# Designing a nanobody against an AIG1-type G domain

The target is an AIG1-type G domain-containing protein from Percomorphaceae.

Target sequence: TVKISVVTSGQTFGAHDELLNQLGRKLELLQTDRDRSSVTMLFCPITSRVGSDVEAAMSNLSGTGDQNVILVLMHHTRDPSYSTAGTDWADVYPNVISSVHVLFHESVPGLLTCSQNNMAVDQMLRKL

Starting nanobody, numbered sequentially like the target: QVQLQESGGGLVQAGGSLRLSCAASGYTSSIYLTGWYRQAPGKEREFVAAIFDSGRTFYADSVKGRFTISRDNAKNTVYLQMNSLKPEDTAVYYCAADSYEYGGSRYWGQGTQVTVSS

Every structure and binding outcome here is computed, and none has been measured.

## CDR1 and its neighbouring loops

The first mutant, Y32F in CDR1, leaves computed binding essentially unchanged. The binder's Tyr32 rests against Val50, Gly51 and Trp89 of the target and hydrogen-bonds to its Thr87. Phenylalanine keeps the packing but lacks the hydroxyl for that bond, while the binder's Tyr37 picks up a hydrogen bond to target Asp91. The hydroxyl seems dispensable here, and the starting design remains the current lead.

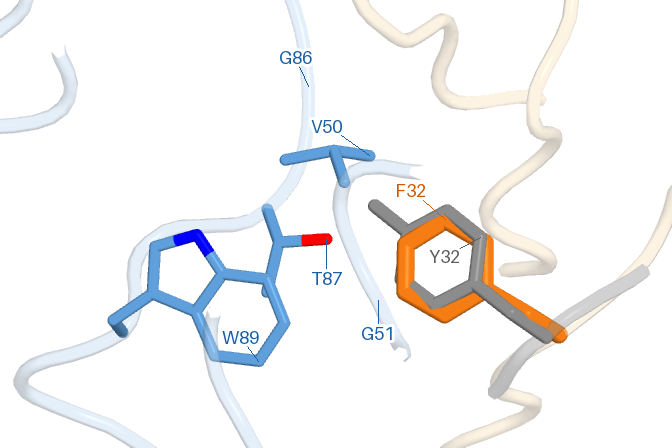
Y32F beside target Val50, Gly51, Thr87 and Trp89, with the old side chain in gray, the new one in orange and target residues in blue. Each close-up shows one of several predicted models, with close polar atoms joined by dashes; the text goes by what most predictions agree on, which may be fewer bonds.

Combining R56Q in CDR2 with D98I and Y100N in CDR3 sends computed binding sharply down. In the lead, Arg56, Asp98 and Tyr100 hydrogen-bond to the target's Ser59, Thr87 and Arg49, respectively. The mutant has no reliably placed complex, so the loss cannot be traced to any one substitution.

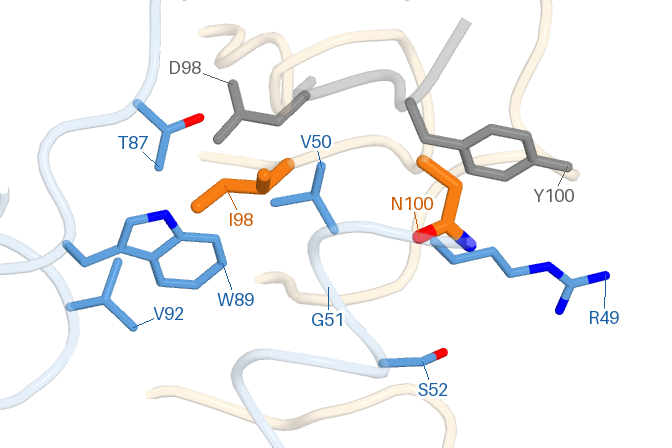
Y100N and D98I with target Arg49, Val50 and Thr87.

With Y32I, L33Y and D98Y together, the nanobody is a much poorer predicted binder. All three original residues touch target Thr87, and the model finds no convincing arrangement for their replacements. Two new rings may crowd this spot, though losing the Tyr32 ring or the Asp98 hydrogen bond could matter as much.

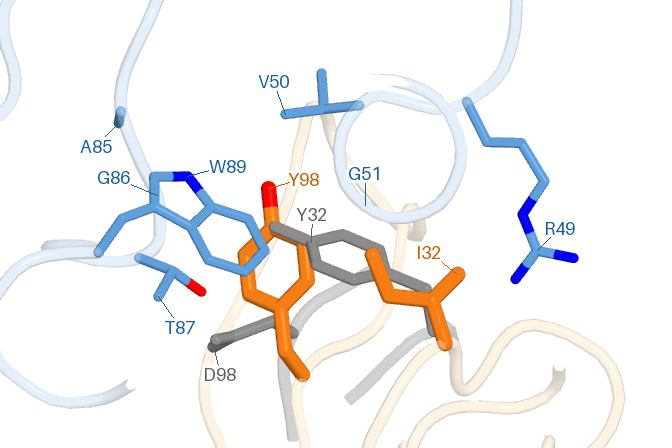
Y32I and D98Y near target Val50, Thr87 and Trp89.

D98H alone makes the modelled interface deteriorate badly. The binder's Asp98 packs against target Thr87 and hydrogen-bonds to it, whereas the histidine mutant cannot be docked with confidence. This isolates position 98 as sensitive, probably because a short carboxylate accepts hydrogen bonds in a geometry that a bulkier ring cannot copy.

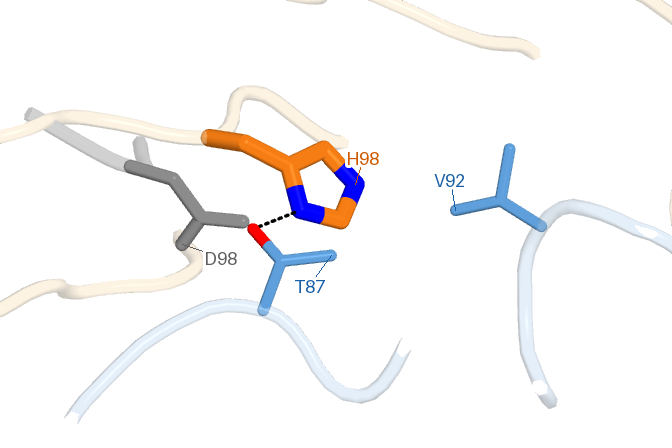
D98H with target Thr87 and Val92.

Further along CDR3, S105D is predicted to bind far more weakly. The binder's Ser105 only grazes target Ala85 and Gly86, yet the mutant's position on the target becomes uncertain. Such faint contacts do not explain a loss this large.

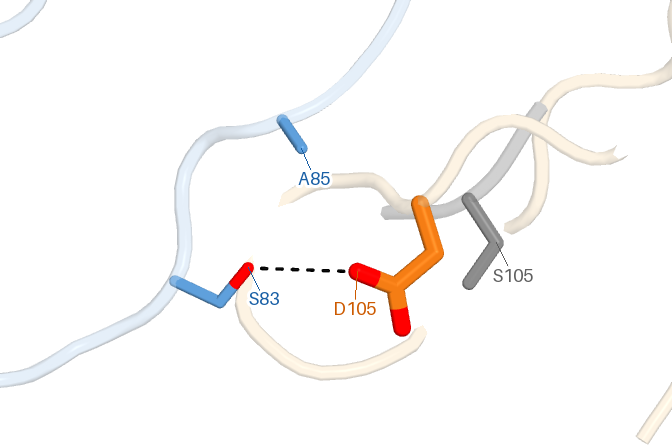
S105D beside target Ser83 and Ala85.

Pairing Y32P with L33W in CDR1 also brings a steep fall in computed binding. Tyr32 and Leu33 both reach target Thr87 in the lead, and no dependable complex emerges without them. Proline removes an aromatic ring and constrains the backbone, while tryptophan needs much more room than leucine. Either could be responsible.

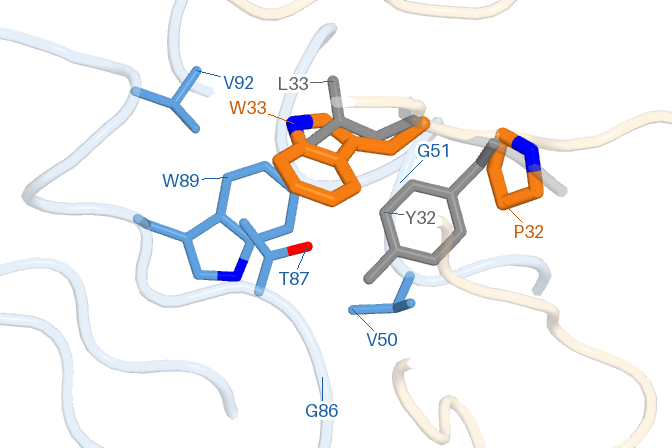
Y32P and L33W overlaid on the lead's pose, near target Val50, Thr87 and Trp89.

## CDR3 along the target's loop

R106N makes no real difference to predicted binding. The binder's Arg106 brushes Gly86, Thr87 and Asp88 of the target, while asparagine settles against Ala85 and Gly86. Nearby, the binder's Leu33 gains contact with target Trp89, but Tyr32 loses its hydrogen bond to Thr87. Gains and losses appear to cancel.

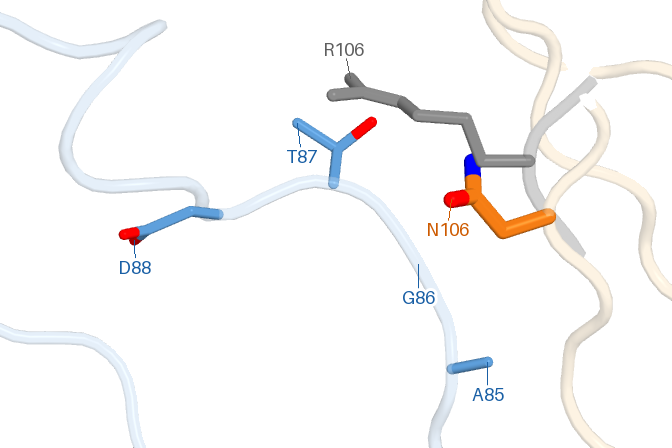
R106N along target Ala85, Gly86, Thr87 and Asp88.

The modelled interface likewise holds level with G104D and R106V. Both binder positions previously made only glancing contact. Asp104 now forms backbone-to-backbone hydrogen bonds with target Ser83 and Ala85, and Val106 does so with Ala85. Those gains may be offset by the lost hydrogen bonds from Tyr32 to target Thr87 and from Tyr100 to target Arg49. The starting design is still the lead.

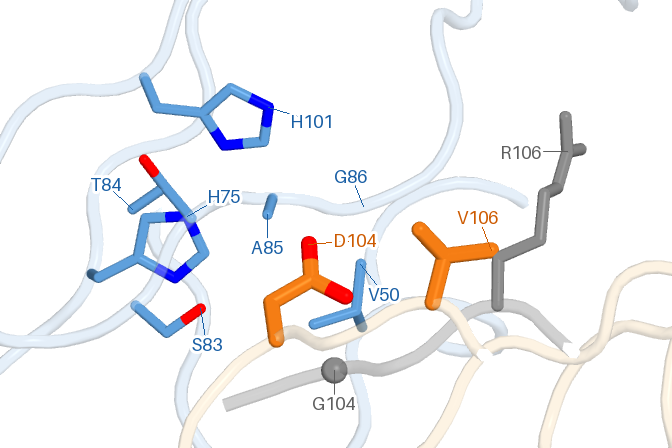
G104D and R106V with target Ser83, Thr84, Ala85 and Gly86.

## CDR2 and the target's helices

F52Y and F58V together give a better predicted binder. The binder's Phe52 lies against target Glu55, Trp89 and Val92, and Tyr52 retains only Glu55. At position 58, valine keeps target Val92 but gives up Tyr93.

The new contacts appear in the nanobody's framework, where Tyr37 packs and hydrogen-bonds with target Asp91 and Phe47 reaches Val92. The pair may let that face sit closer to the helix, although neither substitution can be credited alone. This mutant becomes the current lead.

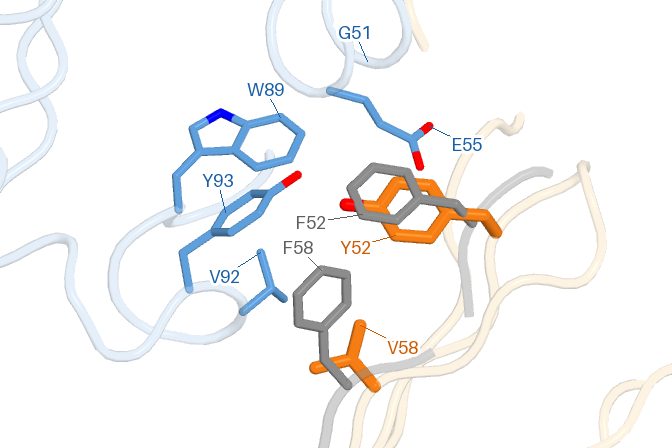
F52Y and F58V with target Glu55, Trp89, Val92 and Tyr93.

## Where CDR1 and CDR3 meet the target

Adding L33I, Y100E and G104T to that lead sends computed binding up. The binder's residue 33 shifts from target Thr87 to Trp89, a natural partner for a hydrophobic isoleucine. Glu100 trades the tyrosine's contacts with target Arg49 for a hydrogen bond to the backbone of Val50. Gly104 had a backbone bond to target Ala85, and Thr104 extends this into a network across Ser83, Thr84 and Ala85, using both its backbone and its hydroxyl.

The CDR1 backbone also gains hydrogen bonds to target Arg49, while Tyr32 loses its bond to Thr87 and Tyr37 lets go of Asp91. The threonine's network is a plausible source of the gain, but it is not tested separately. All three substitutions are carried forward.

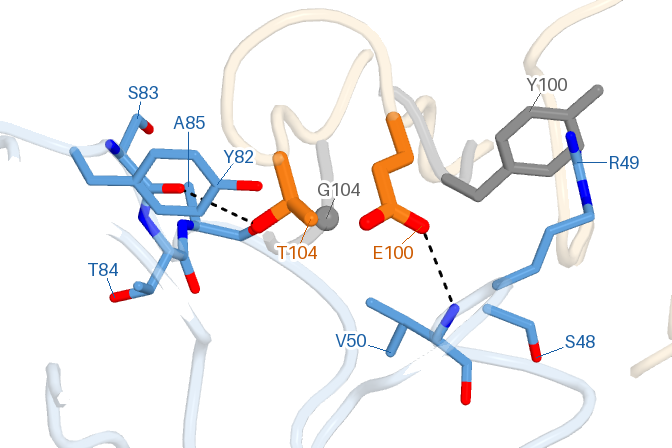
G104T and Y100E with target Arg49, Val50, Ser83, Thr84 and Ala85.

When Y32F is combined with D98G, the modelled interface deteriorates severely, leaving no trustworthy complex. In the lead, Tyr32 touches target Val50 and Gly51, and Asp98 hydrogen-bonds to both the side chain and backbone of Thr87. Glycine has no side chain to do that job. Since Y32F was harmless in the starting design, D98G is the likelier cause.

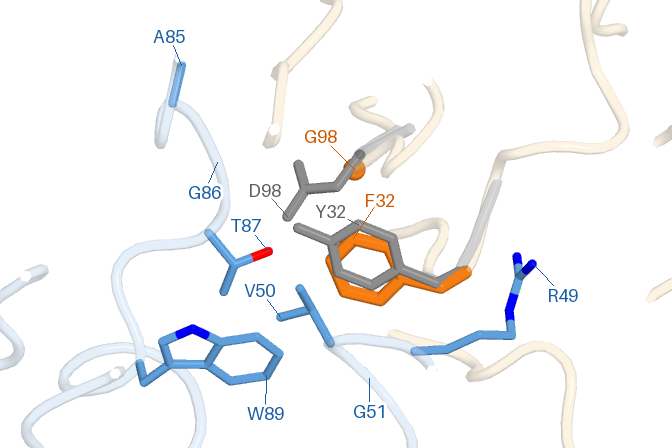
Y32F and D98G overlaid on the lead's pose, near target Val50, Gly86 and Thr87.

## Side chains of CDR2 and CDR3

V58K in CDR2 is predicted to bind more tightly. Valine touches only target Val92, whereas lysine also reaches Tyr93. Its long hydrocarbon stem can lie across hydrophobic residues while the charged tip stays exposed, which probably suits this patch. Lys58 joins the current lead.

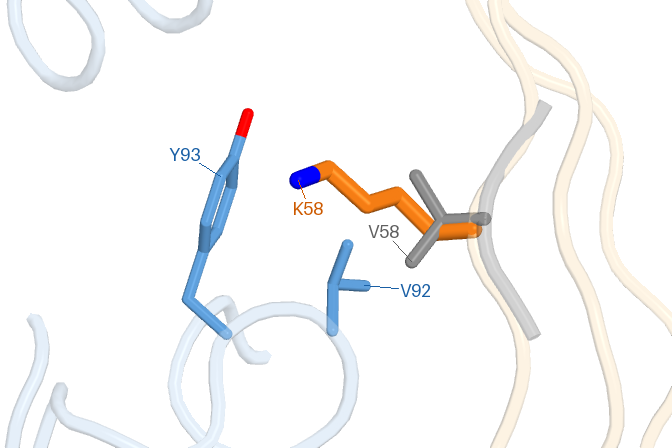
V58K against target Val92 and Tyr93.

Computed binding drops heavily with R106D in CDR3. By now the binder's Arg106 packs against target Gly86 and Thr87 and hydrogen-bonds to the latter. The aspartate mutant docks differently, forming a salt bridge with target Lys26. Asparagine and valine were tolerated when this position made little contact, so the trouble may be the new negative charge, the arginine's larger role, or both.

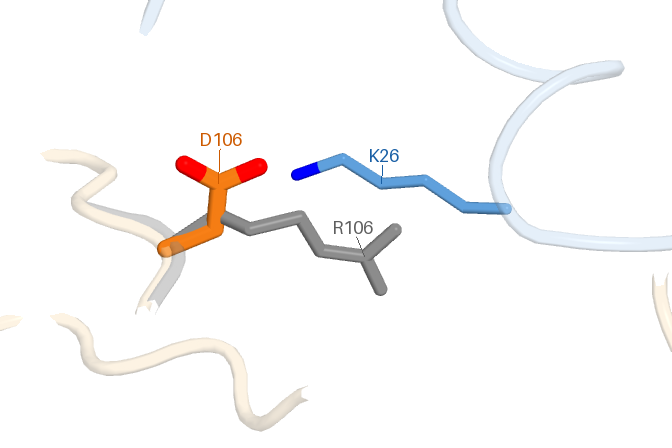
R106D with target Lys26, the previous binder overlaid on the new pose.

The mutant carrying D53P, R56S and S105L is a far poorer predicted binder. The lead has salt bridges from Asp53 to target Arg49 and from Arg56 to target Glu55, while Ser105 hardly meets Ala85. Neither replacement in CDR2 can form a salt bridge, and proline may also distort the loop. With no credible placement for the mutant, these effects cannot be separated.

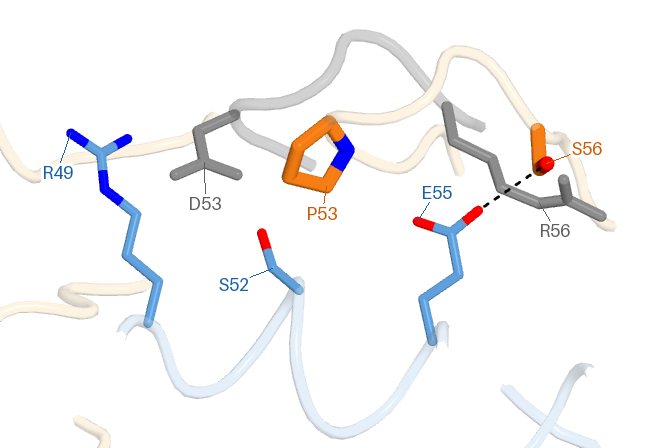
R56S and D53P with target Arg49, Ser52 and Glu55.

S30A, R56P and G103S, one in each CDR, together lower computed binding greatly. Residue 30 skims target Arg49 before and after. Pro56 makes no lasting contact where arginine paired with target Glu55. Ser103 presses against target Tyr82 and Ser83, which glycine only brushed, but neighbouring Thr104 loses its backbone bond to Ala85. Disturbance of either CDR2 or CDR3 could account for the result.

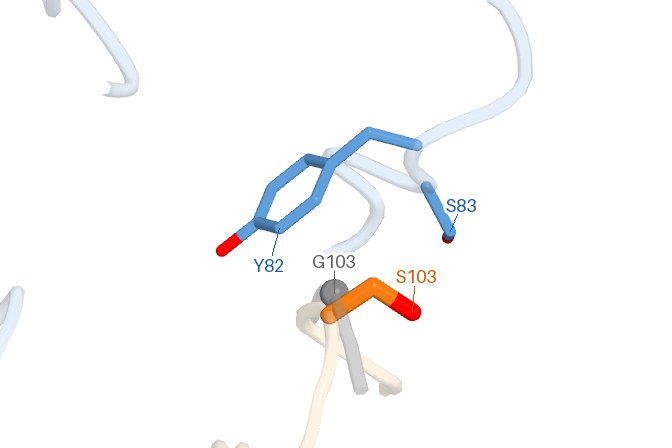
G103S beside target Tyr82 and Ser83.

With S105E, predicted binding stays about where it was, and the lead is unchanged. Glutamate hydrogen-bonds to target Ser83, where serine merely grazed Ala85. Negative charge is therefore not always harmful here. The contrast with S105D may reflect glutamate's longer reach or the changes made to the binder since then.

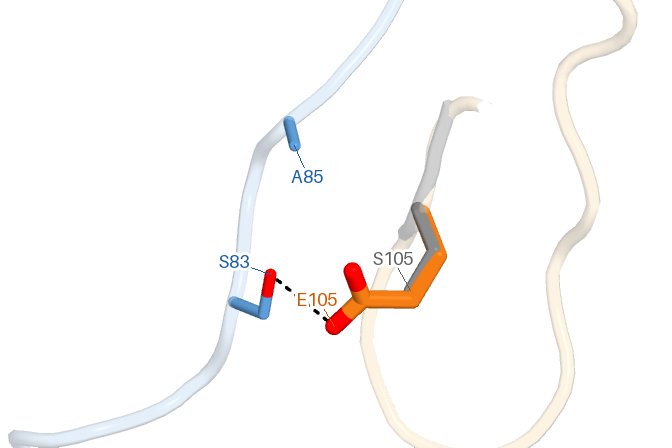
S105E with target Ser83 and Ala85.

The modelled interface deteriorates drastically with E100L in CDR3. The binder's Glu100 hydrogen-bonds to the backbone of target Val50, and the leucine mutant finds no well-defined docking position. The original tyrosine also made a hydrogen bond here, to target Arg49, which suggests that this position needs a polar group with enough reach.

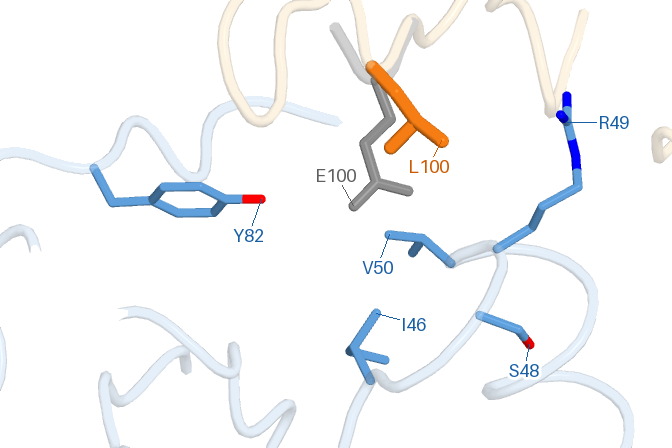
E100L overlaid on the lead's pose, near target Ser48, Arg49 and Val50.

R56L in CDR2 makes computed binding go up, and it is kept. Arginine both packs against target Glu55 and forms a salt bridge with it, while leucine keeps just the packing. In the resulting model the binder's Lys58 pairs with Glu55, which may make the arginine's charge redundant. The earlier losses involving position 56 all included other substitutions, so they never established that arginine was needed.

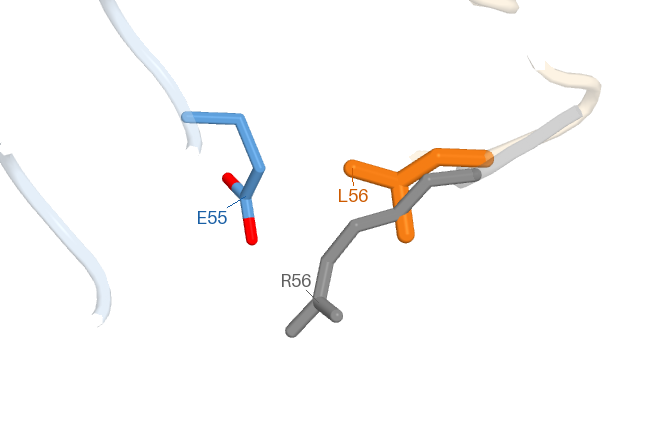
R56L against target Glu55.

## The whole interface

This last mutant is the best design overall, carrying L33I, F52Y, R56L, F58K, Y100E and G104T. It is a much better predicted binder than the starting nanobody, and its interface is modelled with confidence.

Final sequence: QVQLQESGGGLVQAGGSLRLSCAASGYTSSIYITGWYRQAPGKEREFVAAIYDSGLTKYADSVKGRFTISRDNAKNTVYLQMNSLKPEDTAVYYCAADSEEYGTSRYWGQGTQVTVSS

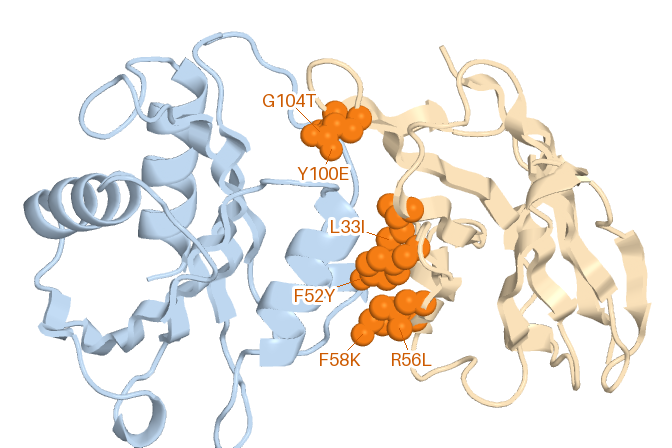
The final complex, with the target in pale blue, the binder in pale orange and side chains that differ from the start as orange spheres.

The predictions favor a binder that hydrogen-bonds along the target's loop from Tyr82 to Thr87. In CDR3, that means aspartate at 98 and arginine at 106 facing target Thr87, with glycine at 103 and threonine at 104 following the loop's backbone. Position 100 appears to need a long polar side chain, although Glu100 is not among the final model's main contacts.

Around the target's helices, the predictions favor packing supported by complementary charges. Binder Tyr32 covers target Val50, Ile33 and Tyr52 meet Trp89, and framework Phe47 rests on Asp91 and Val92. Leucine at 56 packs against target Glu55, while lysine at 58 pairs with that glutamate and lies across Val92 and Tyr93. Binder Asp53 supplies the opposite charge for target Arg49.

The clearest things to avoid, judging by single substitutions in the models, are histidine at 98, leucine at 100, and aspartate at 105 or 106. Other replacements of Asp98, large rings at 33 and prolines at 32, 53 or 56 also deserve caution, though they appear only in combinations.